Q: Which surface of the target does the binder cover? The target is a putative zinc finger protein from the tick Ixodes scapularis, possibly just one domain of it.

Target sequence: MPYRCQMCGKGFKLSSSLKTHQRTHTGERPYKCETCGYRFTVVSNLIRHRRTHTNDKPFTCDKCSKAYSRNEDLLAHGRTHCRAAV

Starting binder, a 94-residue minibinder: PPYSERVFELLEELFEFLKKVFKRIISEGLADSEIIDLARLFQSEFENIIKRPRTKASKKLAYEILLEFANLLEEKMTDEEAEIAEKRIKEIEN

Predicted starting complex, target first:
């Protein structure tokens, strides 16, 4: 493990993994959602968060509030995957 | 601009390498559903970004997505795969 956090001793194989980990110590959140201003440590969380704001999931299940980008996915959800009514 | 095109070539080479690592991890049964879902998200997001005009902003976003893709796979990388990934990351940073 060539990269080591000097604050907690955790080791990493990649320099980028160390940098991302160090944000847990500094509180840095470089990724800002332009819609609501909420900030994230990692880009994957920003990407997933942005999908909650957009009309790219306009098809919402009335029972469990899951949202889908296509109507056919909502219909499939309602047929087999919605557990809220049990 | 010739330099920014070279950087995008390096980004695409890293992307192709990470996809190979991901395929191996799946084939060996080492990936849970969260790793699979996130890896597919990163692949889709990277592919969308490289279709955009090649700007400083799109380069930075594409690079950050690839770093997160690499970070996702790091624990399951072999030492050889990690060495190759780190070398390619260093080439992009320089």

A: It covers two helical patches of the target, one around Ser15, Ser16, Ser17 and Thr20, the other around Val43, Ser44, Ile47 and Arg48. It also reaches the target's strand residues Tyr3, Phe12 and Tyr31 and loop residues Lys13, Leu14 and Val42. All structures and binding effects here are predicted by computer, and none is measured.

Q: Each mutant edits the binder and is compared with the running best, initially the starting design. What does Glu74Leu do? Glu74, in helix 3, lies against the target's Phe12, Lys13 and Leu14 and hydrogen-bonds to Ser17 and the backbone of Lys13 and Leu14.

A: It ranks worse and is dropped. The mutant cannot be placed reliably, but leucine's side chain makes no hydrogen bonds, so it probably leaves those backbone groups without a partner.

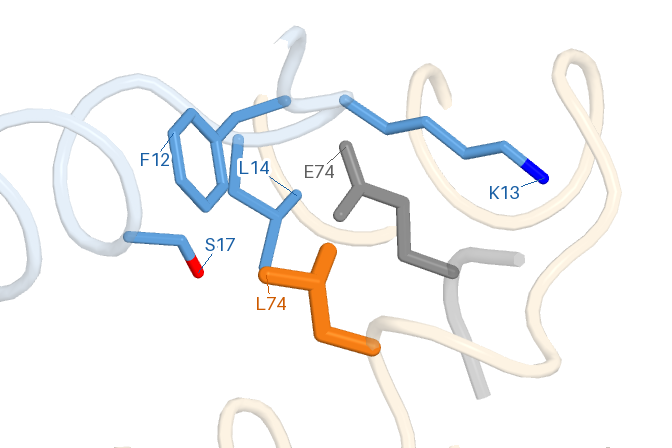
Glu74Leu beside the target's Phe12, Lys13, Leu14 and Ser17, with the old side chain gray, the new one orange and target residues blue. Only one of the repeated predictions is pictured each time, with dashes for its possible hydrogen bonds; some don't hold up in repeat predictions, and the text doesn't count them.

Q: And Glu86Asp? In helix 4, Glu86 rests on the target's Tyr3 and hydrogen-bonds to it and to Ser15, including that serine's backbone.

A: The ranking hardly moves, so Glu86 stays. The new contacts are uncertain, though keeping the acidic group may make up for a shorter reach.

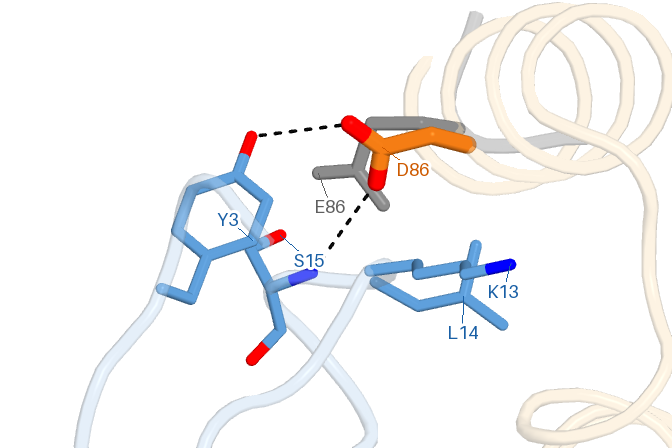
Glu86Asp with the target's Tyr3, Lys13, Leu14 and Ser15.

Q: The binder's loop residue Met77 touches the target's Leu14, and its backbone hydrogen-bonds to Lys13. What about Met77Tyr?

A: Predicted binding is about the same, and the edit is not kept. No dependable pose emerges, but a bond made through the backbone could plausibly survive a change of side chain.

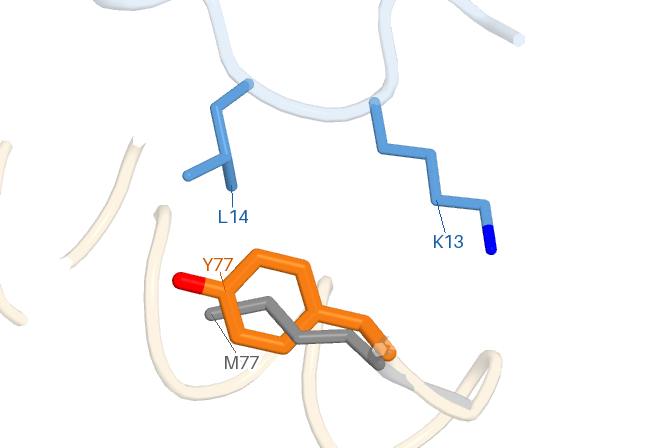
Met77Tyr near the target's Lys13 and Leu14.

Q: How does Glu64Val fare in helix 3, where the glutamate leans on the target's Tyr31?

A: It ranks level with the running best and is set aside. Valine touches both Tyr31 and Val43 of the target, while the binder's Glu68 loses touch with Val42. The position apparently does not need a charge.

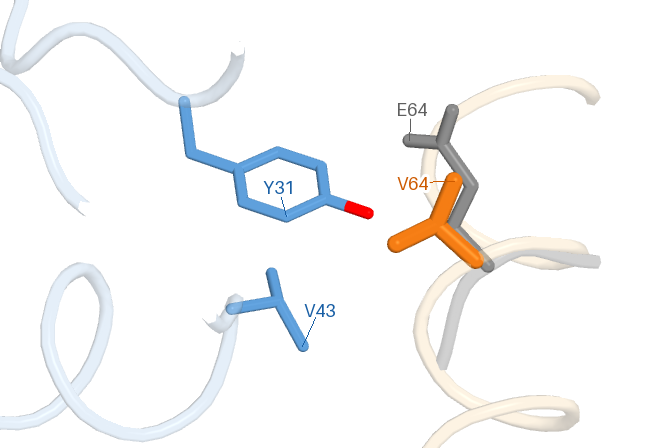
Glu64Val with the target's Tyr31 and Val43.

Q: Leu41, in helix 2, sits against the target's Ile47. What happens with Leu41Phe?

A: Predicted binding is stronger, and this becomes the running best. The ring spans the target's Ser44, Ile47 and Arg48, probably covering that helix more fully than leucine can. Elsewhere, the binder's Ile65 meets Val43 and its Glu68 gains hydrogen bonds to the backbone of Val43 and Ser44, although its Leu38 leaves Arg48.

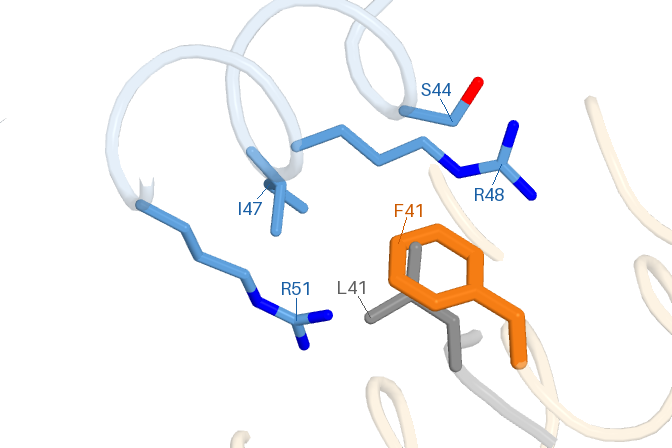
Leu41Phe with the target's Ser44, Ile47, Arg48 and Arg51.

Q: What of Glu74Asp/Met77Gln? Glu74 hydrogen-bonds to the target's Lys13, Leu14 and Ser17, and Met77 contacts Lys13 and Leu14.

A: The pair ranks far worse and is discarded. Its pose is unreliable, and neither edit can be blamed alone. Aspartate may be too short to reach the target's backbone, which would fit the result with leucine at 74.

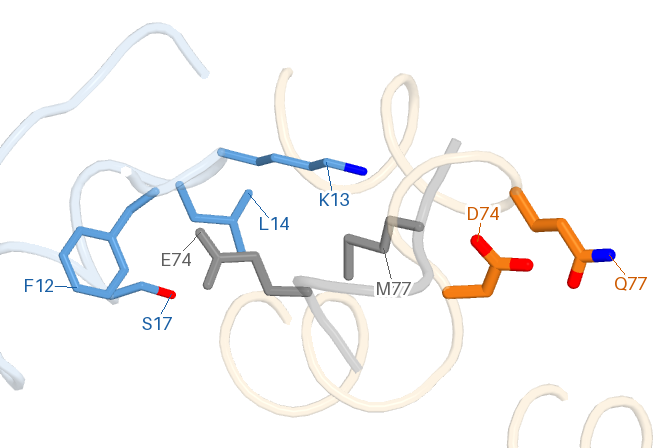
Glu74Asp/Met77Gln laid onto the earlier design's pose, near the target's Phe12, Lys13, Leu14 and Ser17.

Q: Suppose Glu86, hydrogen-bonded to the target's Tyr3 and Ser15, is changed by Glu86Lys?

A: Predicted binding weakens, so glutamate remains. Where the lysine would lie is unclear. Its positive side chain cannot accept hydrogen bonds as glutamate or aspartate can, which may be the cost.

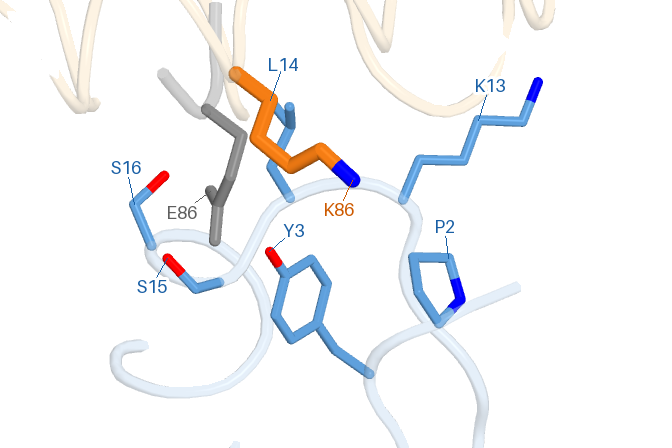
Glu86Lys with the target's Tyr3, Lys13, Leu14, Ser15 and Ser16.

Q: How about Ile65Val/Glu86Ser? Ile65, in helix 3, nestles against the target's Val43 and Ile47, while Glu86 bonds to Tyr3 and Ser15.

A: This mutant ranks worse and is left behind, with no trustworthy placement. Valine could thin a hydrophobic contact, and serine lacks glutamate's charge and reach, but the two effects cannot be separated.

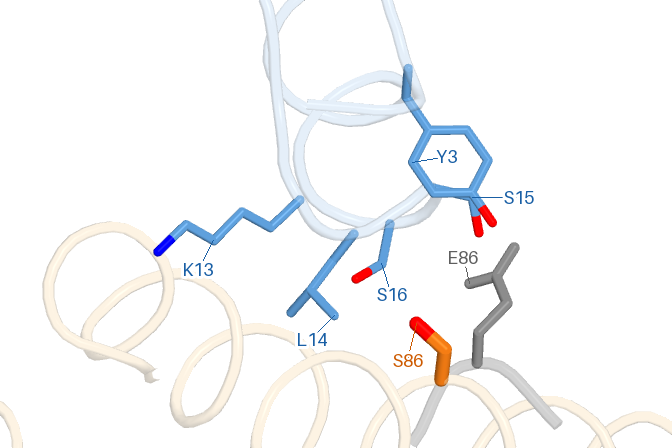
Glu86Ser with the target's Tyr3, Lys13, Leu14, Ser15 and Ser16.

Q: In the running best, Asn71 of helix 3 touches and hydrogen-bonds to the target's Ser17. What does Asn71Glu do?

A: There is little change in rank, and Asn71 stays. Glutamate contacts the target's Ser17 and Thr20 and hydrogen-bonds to Thr20, while the binder's Met77 slips off Leu14. One hydroxyl partner seems to stand in for another.

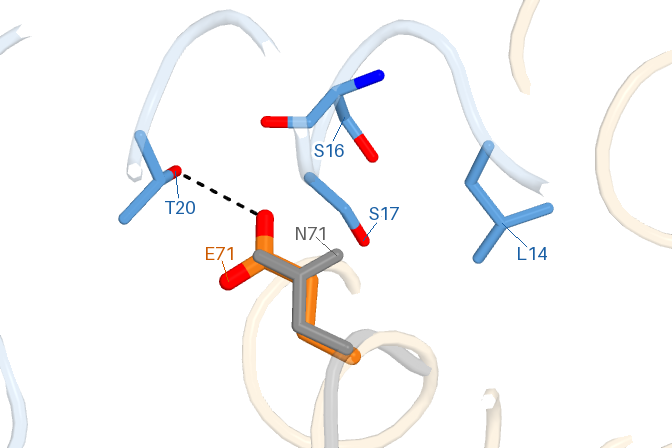
Asn71Glu with the target's Leu14, Ser16, Ser17 and Thr20.

Q: And Glu68Gln? In helix 3, Glu68 lies on the target's Val42 and Ser44, hydrogen-bonding to Ser44 and to the backbone of Val43 and Ser44.

A: Weaker binding is predicted, and the edit is dropped. The modelled pose is too uncertain to read. Glutamine is nearly the same size, so the charge probably matters: a carboxylate suits the exposed backbone NH groups typical of a helix's first turn.

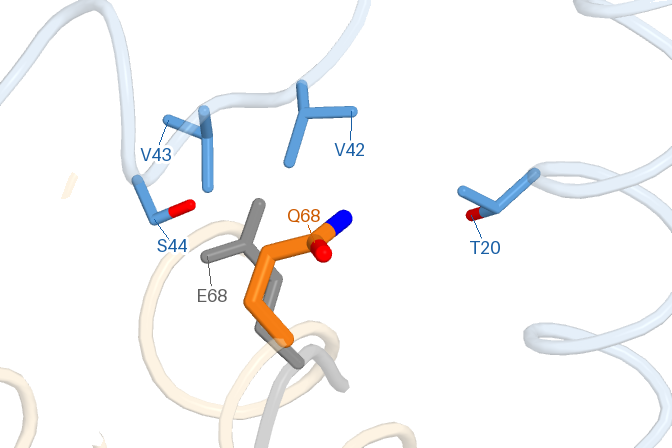
Glu68Gln with the target's Thr20, Val42, Val43 and Ser44.

Q: Ala70, also in helix 3, only grazes the target's Leu14. What comes of Ala70Ile?

A: It ranks worse, so alanine stays. A branched side chain may crowd this spot, although there is no firm pose to confirm that.

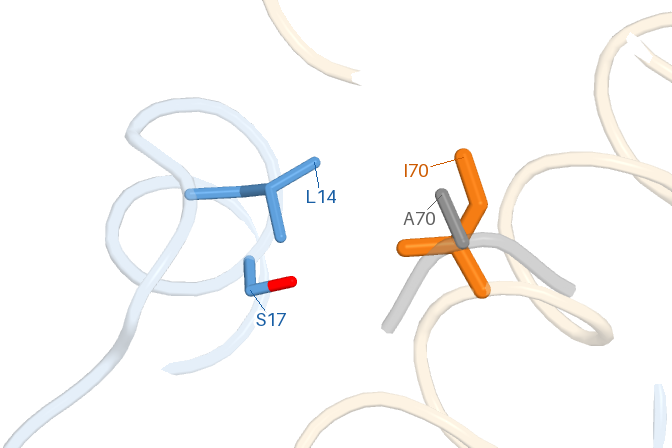
Ala70Ile near the target's Leu14 and Ser17.

Q: What about Phe41Trp/Ala82Lys? Phe41 covers the target's Ser44, Ile47 and Arg48, and Ala82, in helix 4, touches its Lys13.

A: Predicted binding is far weaker, and both edits are discarded. The mutant has no convincing placement. Tryptophan may overfill a space that suits phenylalanine, the new lysine may repel the target's Lys13, or both.

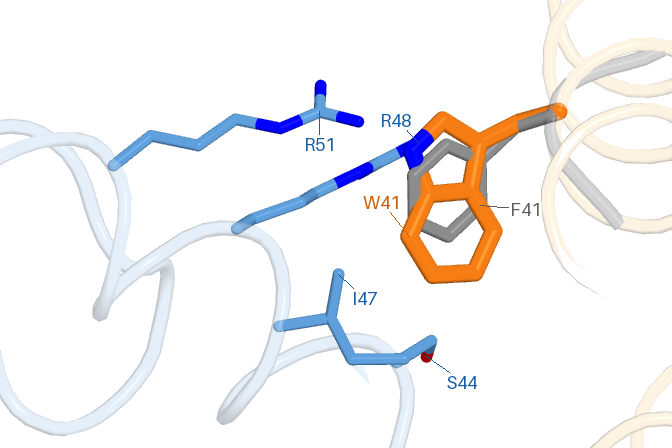
Phe41Trp laid onto the earlier design's pose, with the target's Ser44, Ile47, Arg48 and Arg51.

Q: The binder's Phe42, in helix 2, rests on the target's Ser44. How does Phe42Leu fare?

A: It ranks better and takes over as the running best. Leucine scarcely brushes Ser44, and the binder's Ile65 and Leu67 lose their contacts with the target's Val43 and Ser16, respectively. These losses do not explain the gain; perhaps a smaller side chain sits more easily beside the binder's Phe41.

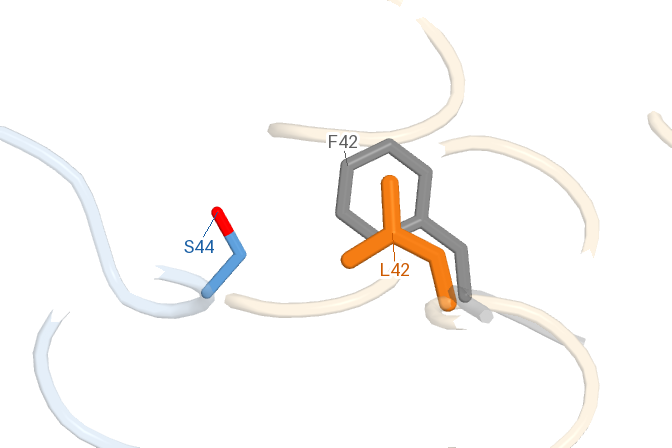
Phe42Leu beside the target's Ser44.

Q: What does Glu64Ala/Leu72Ser do in helix 3? Glu64 now touches the target's Tyr31 and Val43 and hydrogen-bonds to Tyr31, while Leu72 has no lasting target contact.

A: Predicted binding strengthens, and both edits are carried forward. Ala64 still touches Tyr31 and Val43, without the hydrogen bond, and Ser72 makes no stable contact. As with valine, the acid at 64 looks dispensable, but neither edit can claim the gain alone.

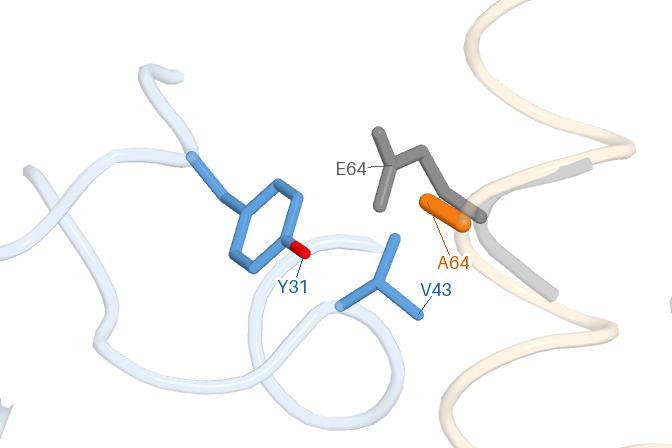
Glu64Ala with the target's Tyr31 and Val43.

Q: And Glu75Tyr/Glu86Ile? Glu75, in helix 3, just skims the target's Lys13, and Glu86 hydrogen-bonds to Tyr3 and Ser15.

A: The mutant ranks worse and is not kept. Tyr75 also only skims Lys13, while Ile86 lies against the target's Tyr3 and Leu14 with no hydrogen bonds. Losing those bonds is the likelier cause, in line with the other edits at 86, though Tyr75 could contribute.

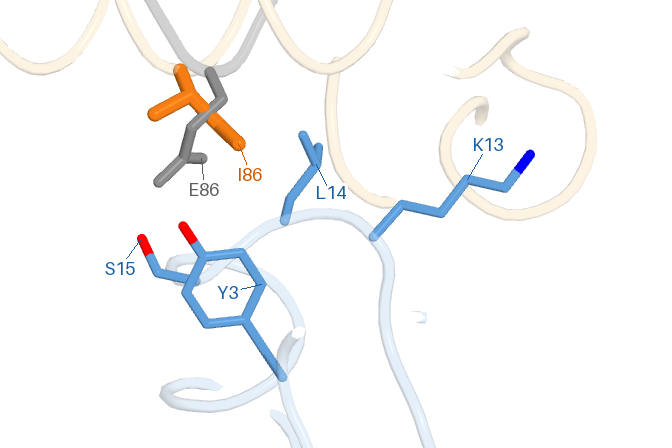
Glu86Ile with the target's Tyr3, Lys13, Leu14 and Ser15.

Q: What happens with Glu68Trp? Glu68 currently touches the target's Val42, Val43 and Ser44 and hydrogen-bonds to Val43 and Ser44.

A: It ranks far worse, and glutamate is retained. No credible pose results. Like glutamine, tryptophan lacks the charge, and its bulk probably adds a clash at the start of the target's helix.

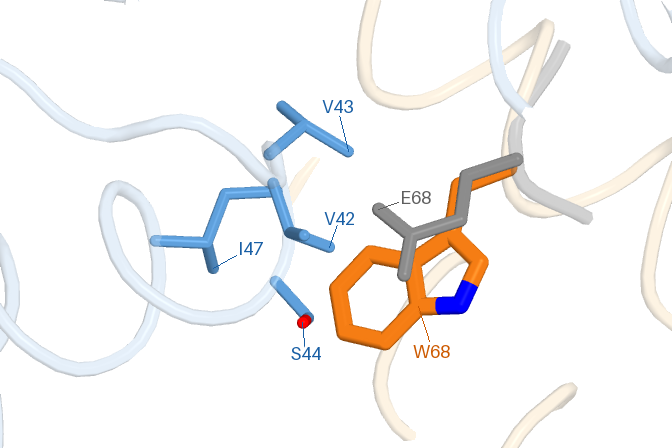
Glu68Trp with the target's Val42, Val43, Ser44 and Ile47.

Q: Neither Pro1, at the binder's tip, nor its Phe15, in helix 1, stays in touch with the target. What about Pro1Ser/Phe15His?

A: Stronger binding is predicted, making this the running best. Neither new residue holds a contact with the target, so the interface offers no explanation. An effect on the binder's own fold is possible, from either edit or both.

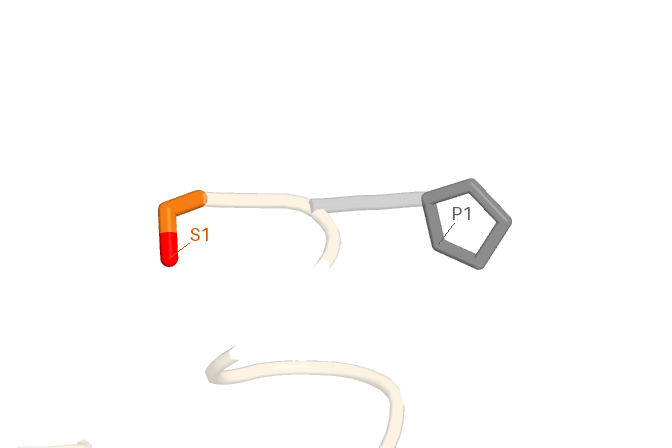
Pro1Ser, with the old binder laid onto the new pose and no target residue close enough to draw.

Q: How does Leu30Lys/Ser58Val do? Leu30 is in a loop and Ser58 in helix 3, both without regular target contact.

A: It ranks about the same and is set aside. The new residues do not engage the target either, which may be why little changes.

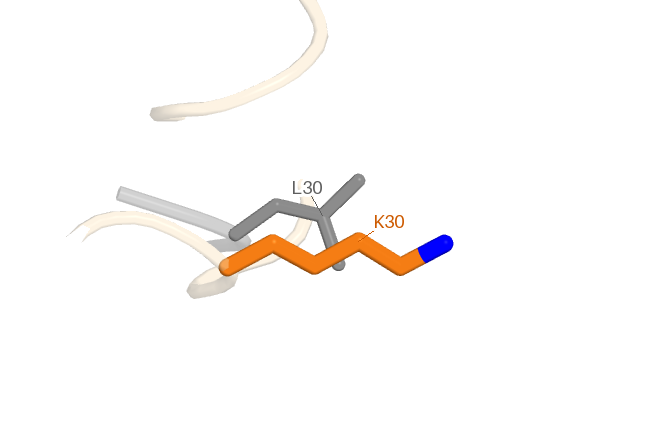
Leu30Lys, with no target residue near enough to show.

Q: And Lys60Glu, where the helix 3 lysine has no persistent contact with the target?

A: Predicted binding is essentially unchanged, so Lys60 stays. Glutamate finds no partner on the target either, suggesting that charge matters little here.

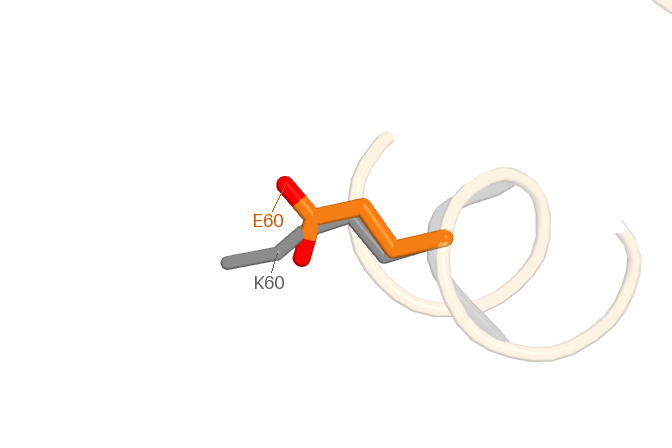
Lys60Glu, with no target residue within drawing range.

Q: Which design is best overall?

A: The one carrying Pro1Ser/Phe15His/Leu41Phe/Phe42Leu/Glu64Ala/Leu72Ser. It ranks far better than the start, and its interface is predicted with confidence.

Its sequence is: SPYSERVFELLEELHEFLKKVFKRIISEGLADSEIIDLARFLQSEFENIIKRPRTKASKKLAYAILLEFANSLEEKMTDEEAEIAEKRIKEIEN

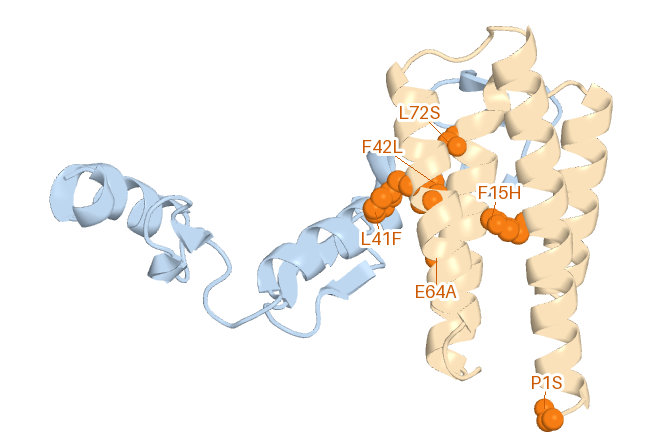
The whole final complex, with the target pale blue, the binder pale orange and side chains that differ from the start as orange spheres.

Q: What does this target want from a binder?

A: The predictions favor acidic side chains that hydrogen-bond to its backbone and hydroxyl groups. The binder's Glu68 serves the target's Val43 and Ser44, its Glu74 serves Lys13, Leu14 and Ser17, and its Glu86 serves Tyr3 and Ser15. Aspartate appears tolerable at 86. At binder position 71, a polar side chain, asparagine or glutamate, suits the target's Ser17 and Thr20.

For packing, they favor phenylalanine at binder position 41, across the target's Ser44, Ile47 and Arg48, with leucine beside it at 42. The binder's Ile65 also meets Ile47, and alanine suffices at 64, against Tyr31 and Val43. In the final model, the binder's Glu45 and Glu93 form salt bridges with the target's Arg51 and Lys19, respectively, though neither is edited in any mutant.

The predictions argue against removing the acid at binder positions 68, 74 or 86, and against a bulky isoleucine at 70. Aspartate at 74, tryptophan at 41 and lysine at 82 also look best avoided, with the caution that each appears only alongside another edit.